# Substitutions in a minibinder against L1c

The target was L1c from Saccharomycetales, possibly a single domain of it.

Target sequence: MKKQKIVRSLTVDVTSPTENGVFDPASYSKYLIDHIKVDGAVGNLGKAIEVTEDGSIVTVVATAKFSGKYLKYLTKKYLKKNQLRDWIRFISIRQNQYKLVFYQVTPEEADEDEDEE

Starting binder sequence: GEKKKKKQEKLLEIMLKILEIIMKKAKNPEEFKKFKKYILKKMKKYGASRKIRKKFKKKAKKMYKKFLQ

Structure prediction before any mutation:
């Protein structure tokens, strides 16, 4: 029997940044496909990890070990690569359900220097 | 080259959209200047060229004038 069991289904709602024209769900999905490691190797998804998008909802279906923490890590790297890390947060709505939202920047926060070396 | 130019123009487009999102909280020209300055600082960190930063300043000023109208 070659059928794989579904272990987890994780969703990321990217509606807000997509509707505001700063985020491309297809680009994000491709990034996940290209960077998820299975057995220590990227590009080795096979049937263990499937990434799909339906409009502005990106879903990762995993029969291999795949955590929300790992998804958060990859998402933060994608945001940084695309110059969005300072503007967009990855938050958990509930178990296995995540969302991208914009930071609430105030004039006081905007007036601060960032601590960067 | 051409790919670097497209990255710079895409960065400009994104930063203007970010400014549009956050400038709605500006109560006066001084607060708008703070948001604009903050985004310019980030653009410099991201490797935005001087040409692109000048374009941002021009478009940001124009956008704010329309926003107040």

All structures and outcomes were computed, and none was confirmed by experiment.

## Trial 1. I18→V/F35→D

The interface after I18→V/F35→D was predicted to be far less stable, and the starting binder remained the working design. I18, on binder helix 1, had rested against target W87 and F102, while F35, on helix 2, had covered target V105, T106, P107 and A110. The variant could not be placed reliably on the target. Shortening one hydrophobic side chain and replacing another with a carboxylate probably undermined this largely nonpolar interface.

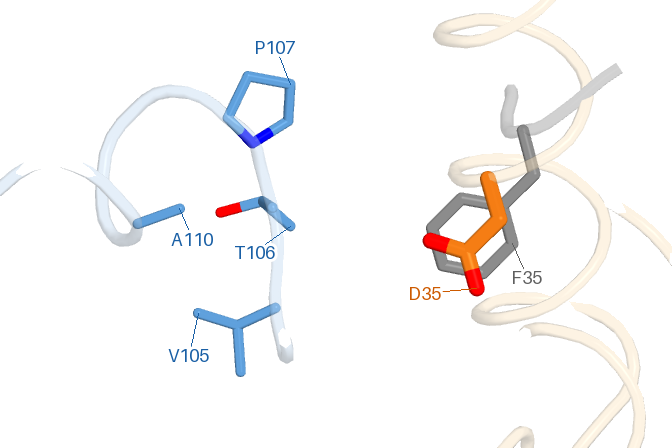
Binder F35→D with target V105, T106, P107 and A110, showing the old side chain in gray, the new one in orange and target residues in blue. Here and below, any dashes link polar atoms that lie close in one sampled model; the text counts only contacts that most of the models share.

## Trial 2. K25→A

K25→A yielded a tighter predicted binder and was carried forward. K25, on helix 1, had hydrogen-bonded to target Q104, whereas alanine made no lasting contact. Binder I14, I18 and F35 also lost their packing against target V22, F102 and A110, respectively. These losses did not explain the gain, although confining a flexible, charged lysine may have cost more than its hydrogen bond returned.

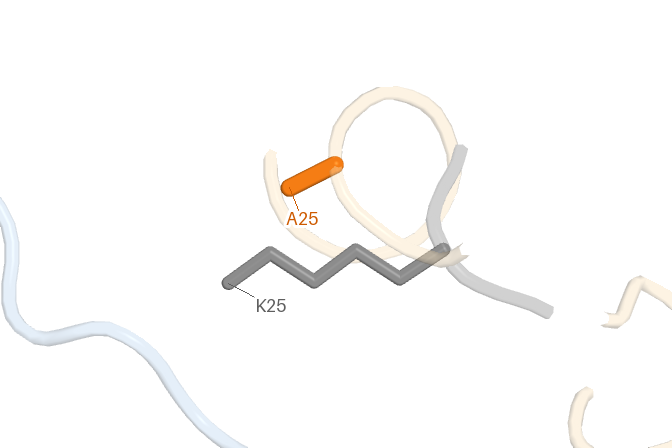
Binder K25→A, with the old binder superposed on the new pose and no target residue near enough to draw.

## Trial 3. Y46→F

Y46→F was classed as strongly affinity-reducing in the prediction and was discarded. Y46, on helix 2, had lain against target Q83 and hydrogen-bonded to D86 and W87 in the same loop. Phenylalanine kept the Q83 contact but lost the hydrogen bonds, and binder I22 lost contact with target V105. Because the residues differ only by a hydroxyl, that group appeared to be an important anchor.

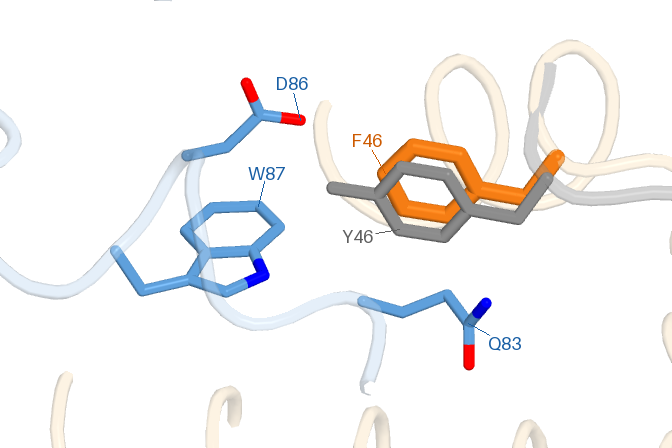
Binder Y46→F with target Q83, D86 and W87.

## Trial 4. I18→F/Y38→F

Relative to the working design, I18→F/Y38→F greatly weakened the predicted association and was not retained. F18 reached target V22, L84 and F102 in addition to W87, and F38, on helix 2, kept the tyrosine's contacts with target W87, V105 and A110. However, binder K17 no longer lay against target G21, nor I22 against V105. The bulkier F18 may have displaced helix 1, but loss of the Y38 hydroxyl could also have contributed.

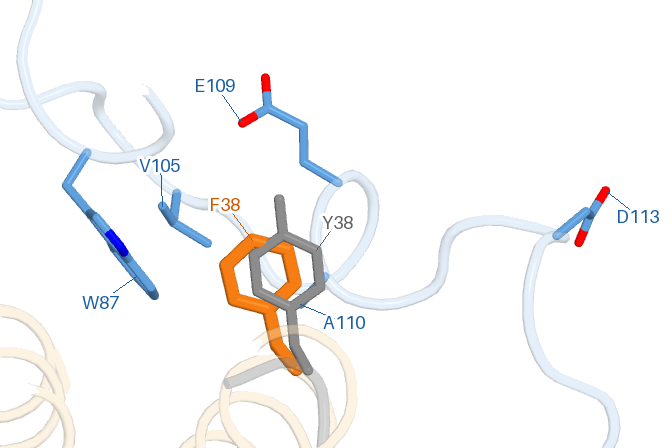
Binder Y38→F with target W87, V105, E109, A110 and D113.

## Trial 5. K17→A/E31→D

After K17→A/E31→D, the modelled interface was about as stable as before, so the working design was unchanged. K17, on helix 1, had hydrogen-bonded to the target G21 backbone and lain along G21 and V22; alanine only grazed N20 and V22. On helix 2, D31 preserved the glutamate's contact with target P107. The lysine's interactions therefore seemed dispensable, unless D31 compensated for them.

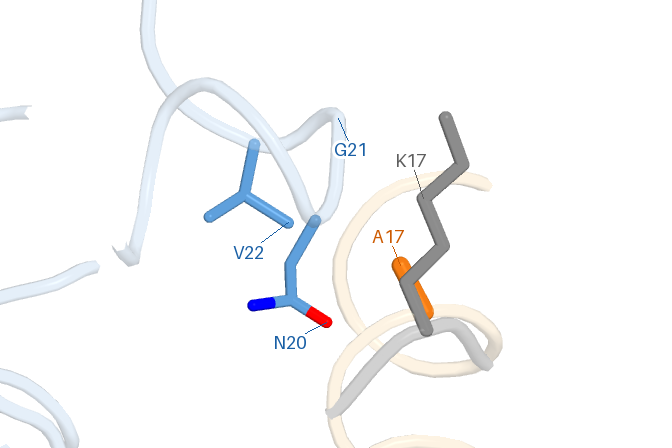
Binder K17→A with target N20, G21 and V22.

## Trial 6. K17→R/E31→R

K17→R/E31→R gave a looser predicted binder and was set aside. R17 retained target V22 but lost G21, including the backbone hydrogen bond, and R31 only brushed target P107. Alanine had given up the same bond without an evident penalty, so its loss was an unlikely explanation. Arginine's bulk at either site, or the charge reversal at position 31, was more plausible.

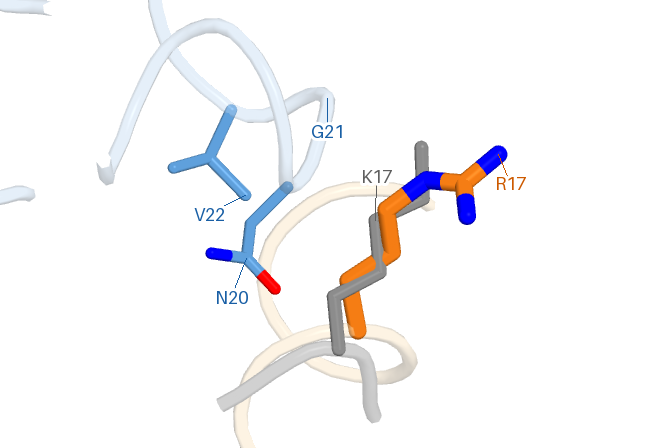
Binder K17→R with target N20, G21 and V22.

## Trial 7. M15→A

The computed effect of M15→A was a large loss of affinity, and methionine was kept. In the working design, this helix 1 residue made only light contact with target Q83 and W87, and alanine made none that persisted. Elsewhere, binder Y46 lost its hydrogen bond to target W87, K17 its packing on G21 and I22 its contact with V105, although I18 gained F102 and Y46 settled against D86. M15 may therefore have supported its neighbours in their binding positions.

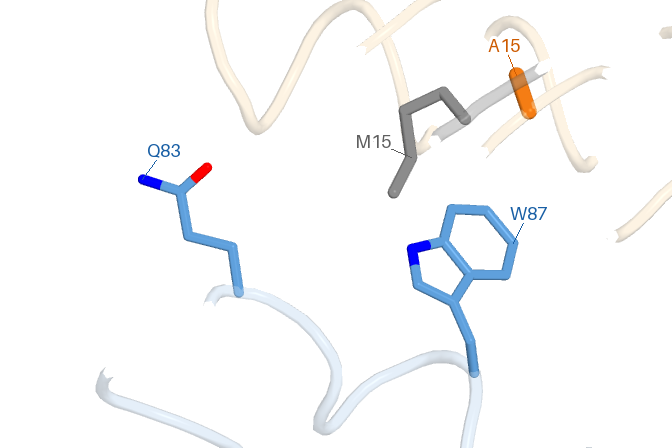
Binder M15→A with target Q83 and W87.

## Trial 8. F67→Y

Compared with the working design, F67→Y left the predicted association essentially unaltered and was not adopted. Neither ring at this helix 3 position engaged the target steadily, which probably explained why the added hydroxyl mattered little. Binder F35 gained contact with target A110, while I22 lost V105.

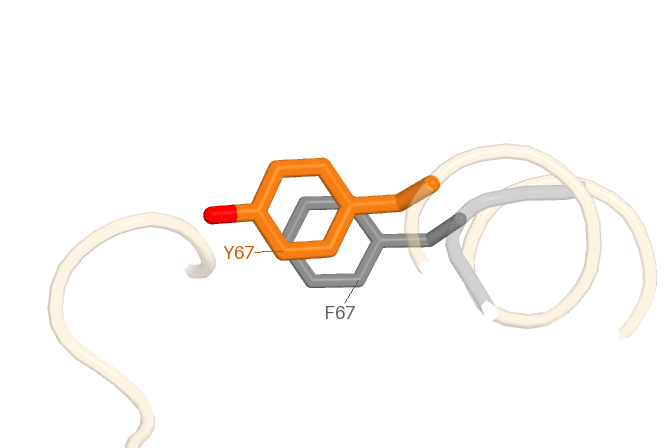
Binder F67→Y, with no target residue within drawing range.

## Trial 9. K24→G

The interface after K24→G was predicted to be comparably stable, and the working design stood. Neither residue at this helix 1 position held a contact with the target, and glycine's tendency to destabilize helices had no evident cost. Again, binder F35 gained target A110 and I22 lost V105, suggesting that these contacts shifted easily.

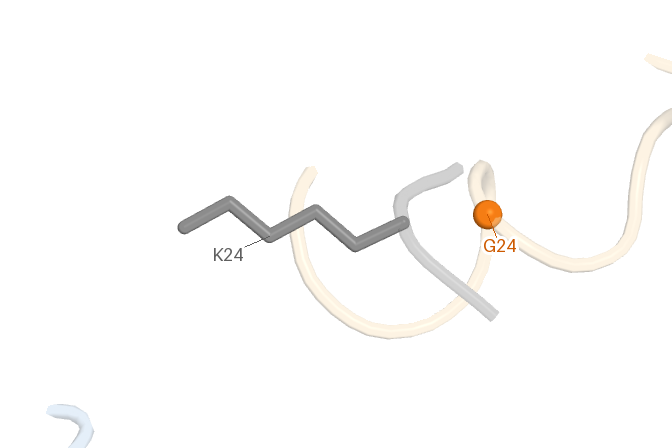
Binder K24→G, with no target residue close enough to show.

## Trial 10. I21→V/Y38→N

Applied together, I21→V/Y38→N produced a binder expected to hold the target more loosely, and the pair was dropped. V21, on helix 1, maintained the isoleucine's contacts with target N20 and F102. N38 kept only target V105, giving up W87 and A110. Replacing a broad aromatic ring with a small polar amide was the likelier cause, although it was not tested alone.

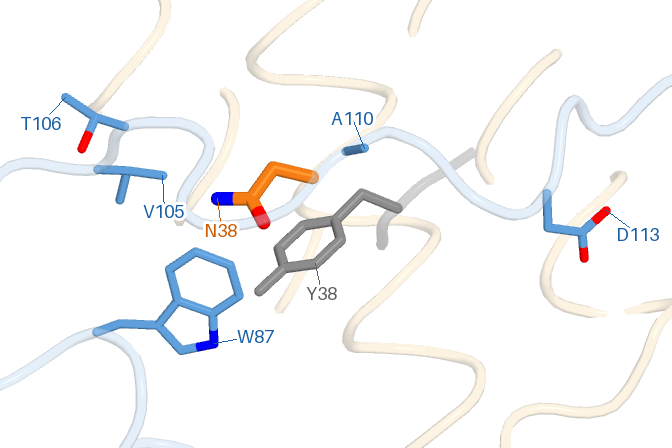
Binder Y38→N with target W87, V105, T106, A110 and D113.

## Trial 11. I14→L/I22→T/K41→Y/Y46→F

I14→L/I22→T/K41→Y/Y46→F was predicted to be affinity-reducing and was not carried forward. On helix 1, L14 nestled against target V22 and L84, which isoleucine had only skimmed, but T22 lost target W87 and V105. Position 41, on helix 2, stayed disengaged, and F46 again lacked the hydrogen bonds to target D86 and W87. The pose shifted, and binder F35 lost target P107. Y46→F alone had been more damaging, so the other substitutions or the altered pose may have partly offset it.

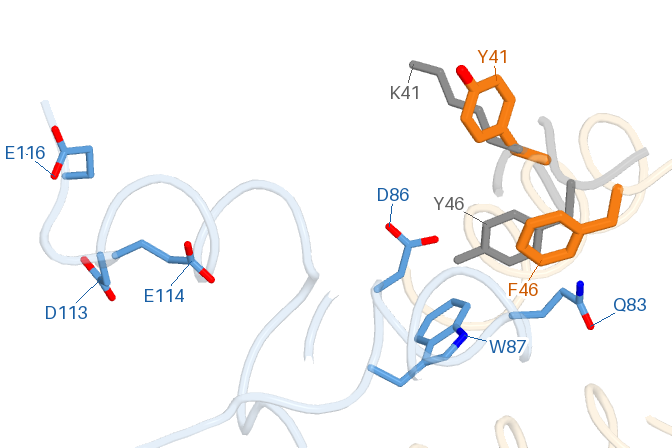
Binder Y46→F and K41→Y with target Q83, D86, W87, D113, E114 and E116.

## Trial 12. K37→R

Relative to the working design, K37→R made little difference to the modelled association and was not kept. Arginine reached from helix 2 to target E114, whereas lysine had no stable partner. Binder F35 gained target A110 and I22 lost V105. The new contact lay in the target's acidic tail, where solvent exposure and flexibility probably limited its value.

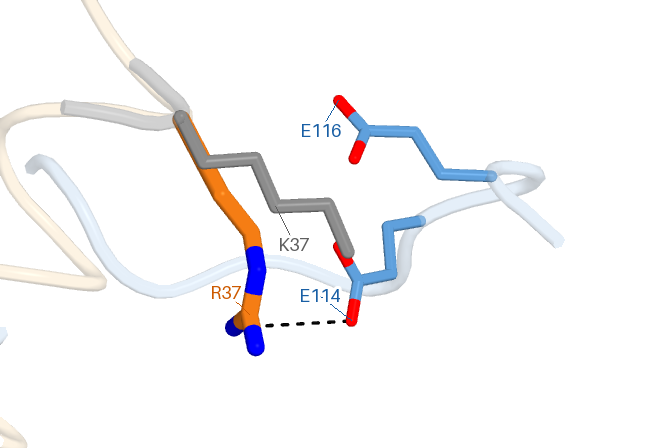
Binder K37→R with target E114 and E116.

## Trial 13. E31→D/I39→V/K42→F/K61→R

The interface after E31→D/I39→V/K42→F/K61→R was predicted to be more stable, and this variant became the working design. On helix 2, F42 lay against target D86 and W87, as lysine had, and V39 touched W87 as lightly as isoleucine had. D31 lost steady contact with target P107, and position 61, on helix 3, remained uninvolved. A phenyl ring plausibly suited the W87 indole better than a lysine chain did, but the contribution of K42→F was not isolated.

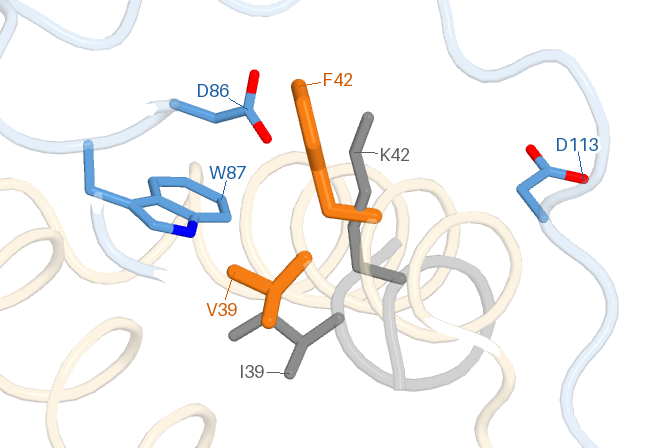
Binder K42→F and I39→V with target D86, W87 and D113.

## Trial 14. K41→R

K41→R yielded a binder predicted to be about equivalent to the working design, which was retained. Arginine formed a hydrogen bond to the target A110 backbone, where lysine had made no persistent contact. As at position 37, an extra contact from a long, charged side chain seemed to offer little, perhaps because water competed for it.

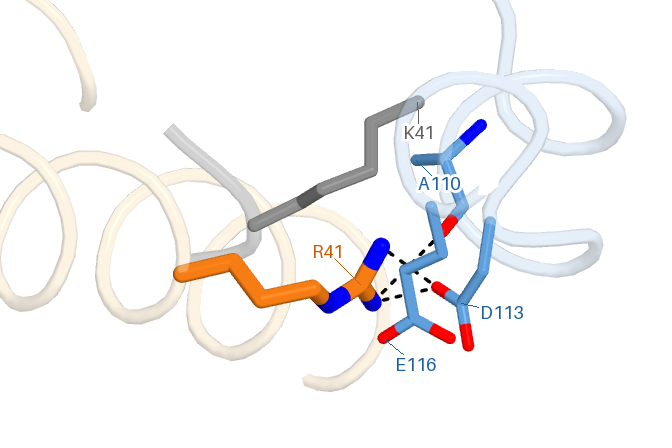
Binder K41→R with target A110, D113 and E116.

## Trial 15. L11→V/F35→D

L11→V/F35→D was classed as sharply lowering predicted affinity and was rejected. V11, on helix 1, preserved the leucine's contact with target Q83. D35 lost target V105 and only grazed P107, both of which phenylalanine had covered. Binder I22 also lost target W87, while K10 gained a hydrogen bond to target N82. Together with trial 1, this suggested that a carboxylate was ill suited to the nonpolar patch under F35, though neither trial tested it alone.

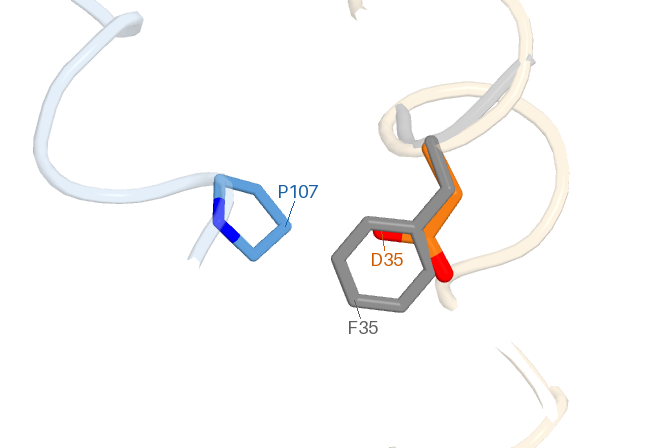
Binder F35→D with target P107, the old binder superposed on the new pose.

## Trial 16. I14→M/K45→P

Against the working design, I14→M/K45→P severely weakened the computed association and was discarded. I14 had lightly contacted target N82 and L84, and K45, on helix 2, had formed a salt bridge with target D86. No dependable binding arrangement emerged for the variant. Proline could not form that bridge and may have distorted the helix beside binder Y46, although an effect of M14 could not be excluded.

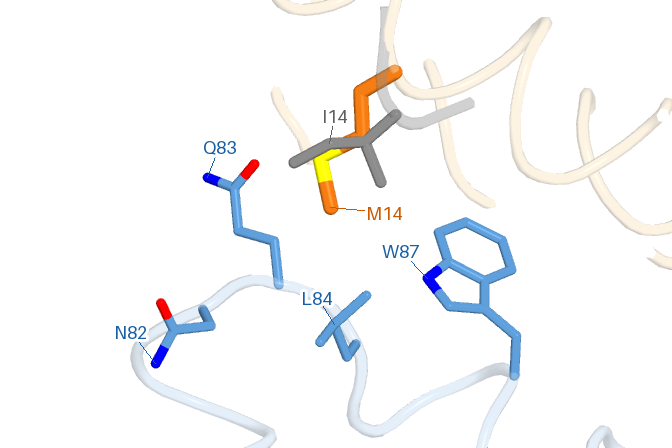
Binder I14→M with target N82, Q83, L84 and W87.

## Trial 17. I14→L/I21→V

After I14→L/I21→V, the modelled interface was more stable, and both substitutions entered the working design. L14 fitted against target V22 and L84, replacing the isoleucine's glancing contacts with N82 and L84. V21 kept target N20 and F102, and binder Y38 gained a hydrogen bond to target E109. Leucine, which branches farther from the backbone, may have reached this hydrophobic site better. Each substitution had appeared earlier with other partners, but neither was tested alone.

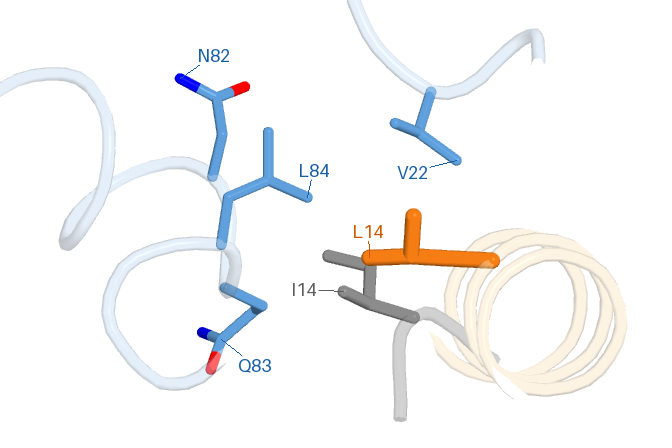
Binder I14→L with target V22, N82, Q83 and L84.

## Trial 18. Y38→L/K41→L/F42→L/K44→R

Y38→L/K41→L/F42→L/K44→R, all on helix 2, gave a far looser predicted binder and was not adopted. L38 retained target A110 but lost W87, V105 and the E109 hydrogen bond, whereas L42 still met target D86 and W87. L41 brushed target E112 instead of D113, and R44 lost a faint contact with E117. Binder K45 no longer sat near the like-charged target K80, but any relief was insufficient. Removing the aromatic rings around target W87, particularly Y38, probably dominated.

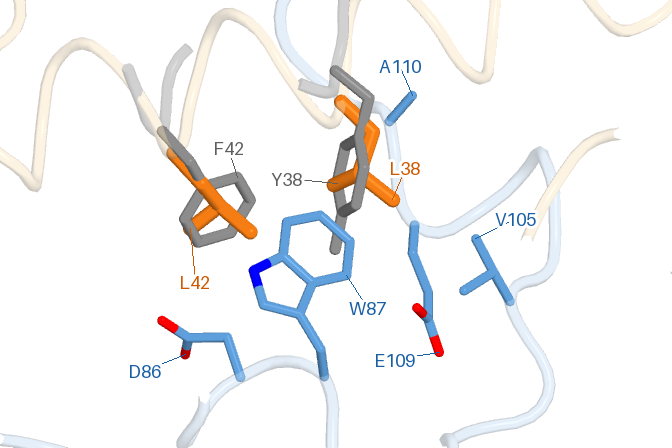
Binder Y38→L and F42→L with target D86, W87, V105, E109 and A110.

## Trial 19. I18→V/V21→D

I18→V/V21→D was predicted to be strongly affinity-reducing, leaving the working design unchanged. I18 had contacted target W87, and V21 had contacted N20 and F102, but the variant had no trustworthy pose. Placing a charge against target F102 was a plausible cause. Both trials containing I18→V had also introduced an aspartate, so the valine's own effect remained unresolved.

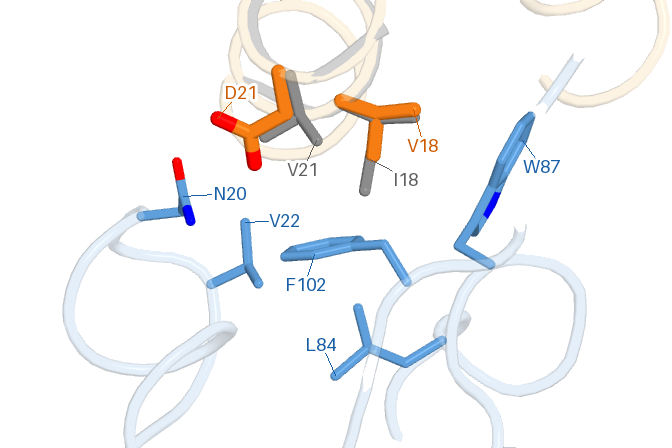
Binder I18→V and V21→D, superposed on the earlier design's pose, with target N20, V22, L84, W87 and F102.

## Final design

The best design came from trial 17 and carried I14→L/I21→V/K25→A/E31→D/I39→V/K42→F/K61→R. Its interface was confidently modelled, and its predicted binding was far better than that of the starting binder.

Final binder sequence: GEKKKKKQEKLLELMLKILEVIMKAAKNPEDFKKFKKYVLKFMKKYGASRKIRKKFKKKARKMYKKFLQ

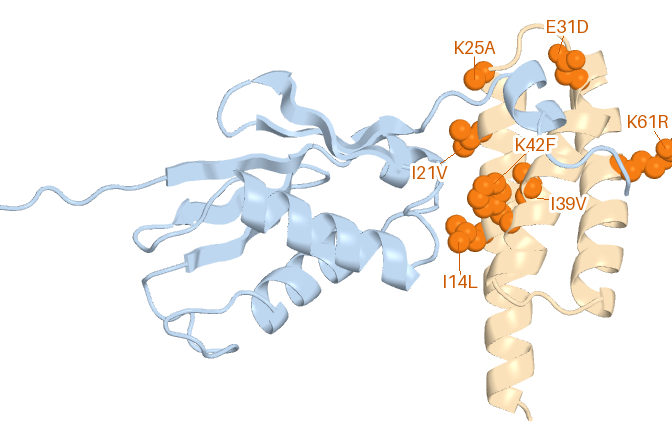
The final complex, with the target in pale blue, the binder in pale orange and side chains differing from the start as orange spheres.

## What the predictions favored

The predictions favored a hydrophobic face around target W87, built from binder I18, I22, Y38 and F42 and apparently supported by M15. Beside it, medium or small aliphatic side chains suited binder positions 14 (leucine, against target V22 and L84) and 21 (valine, against N20 and F102). The aromatic F35 covered target V105, P107 and A110. Position 46 called for tyrosine, whose hydroxyl appeared to anchor the binder to target D86 and W87. Tyrosine was also favored at position 38, where it combined broad packing with a hydrogen bond to target E109, and alanine was preferred to lysine at position 25.

The clearest substitutions to avoid were M15→A and Y46→F, each tested alone. Evidence from combinations also argued against aspartate at binder positions 21 or 35, nonaromatic residues at 38, resizing I18, paired arginines at 17 and 31, and proline in place of K45, which bridged to target D86. Extra arginine contacts with the target's acidic C-terminal region brought no clear predicted benefit.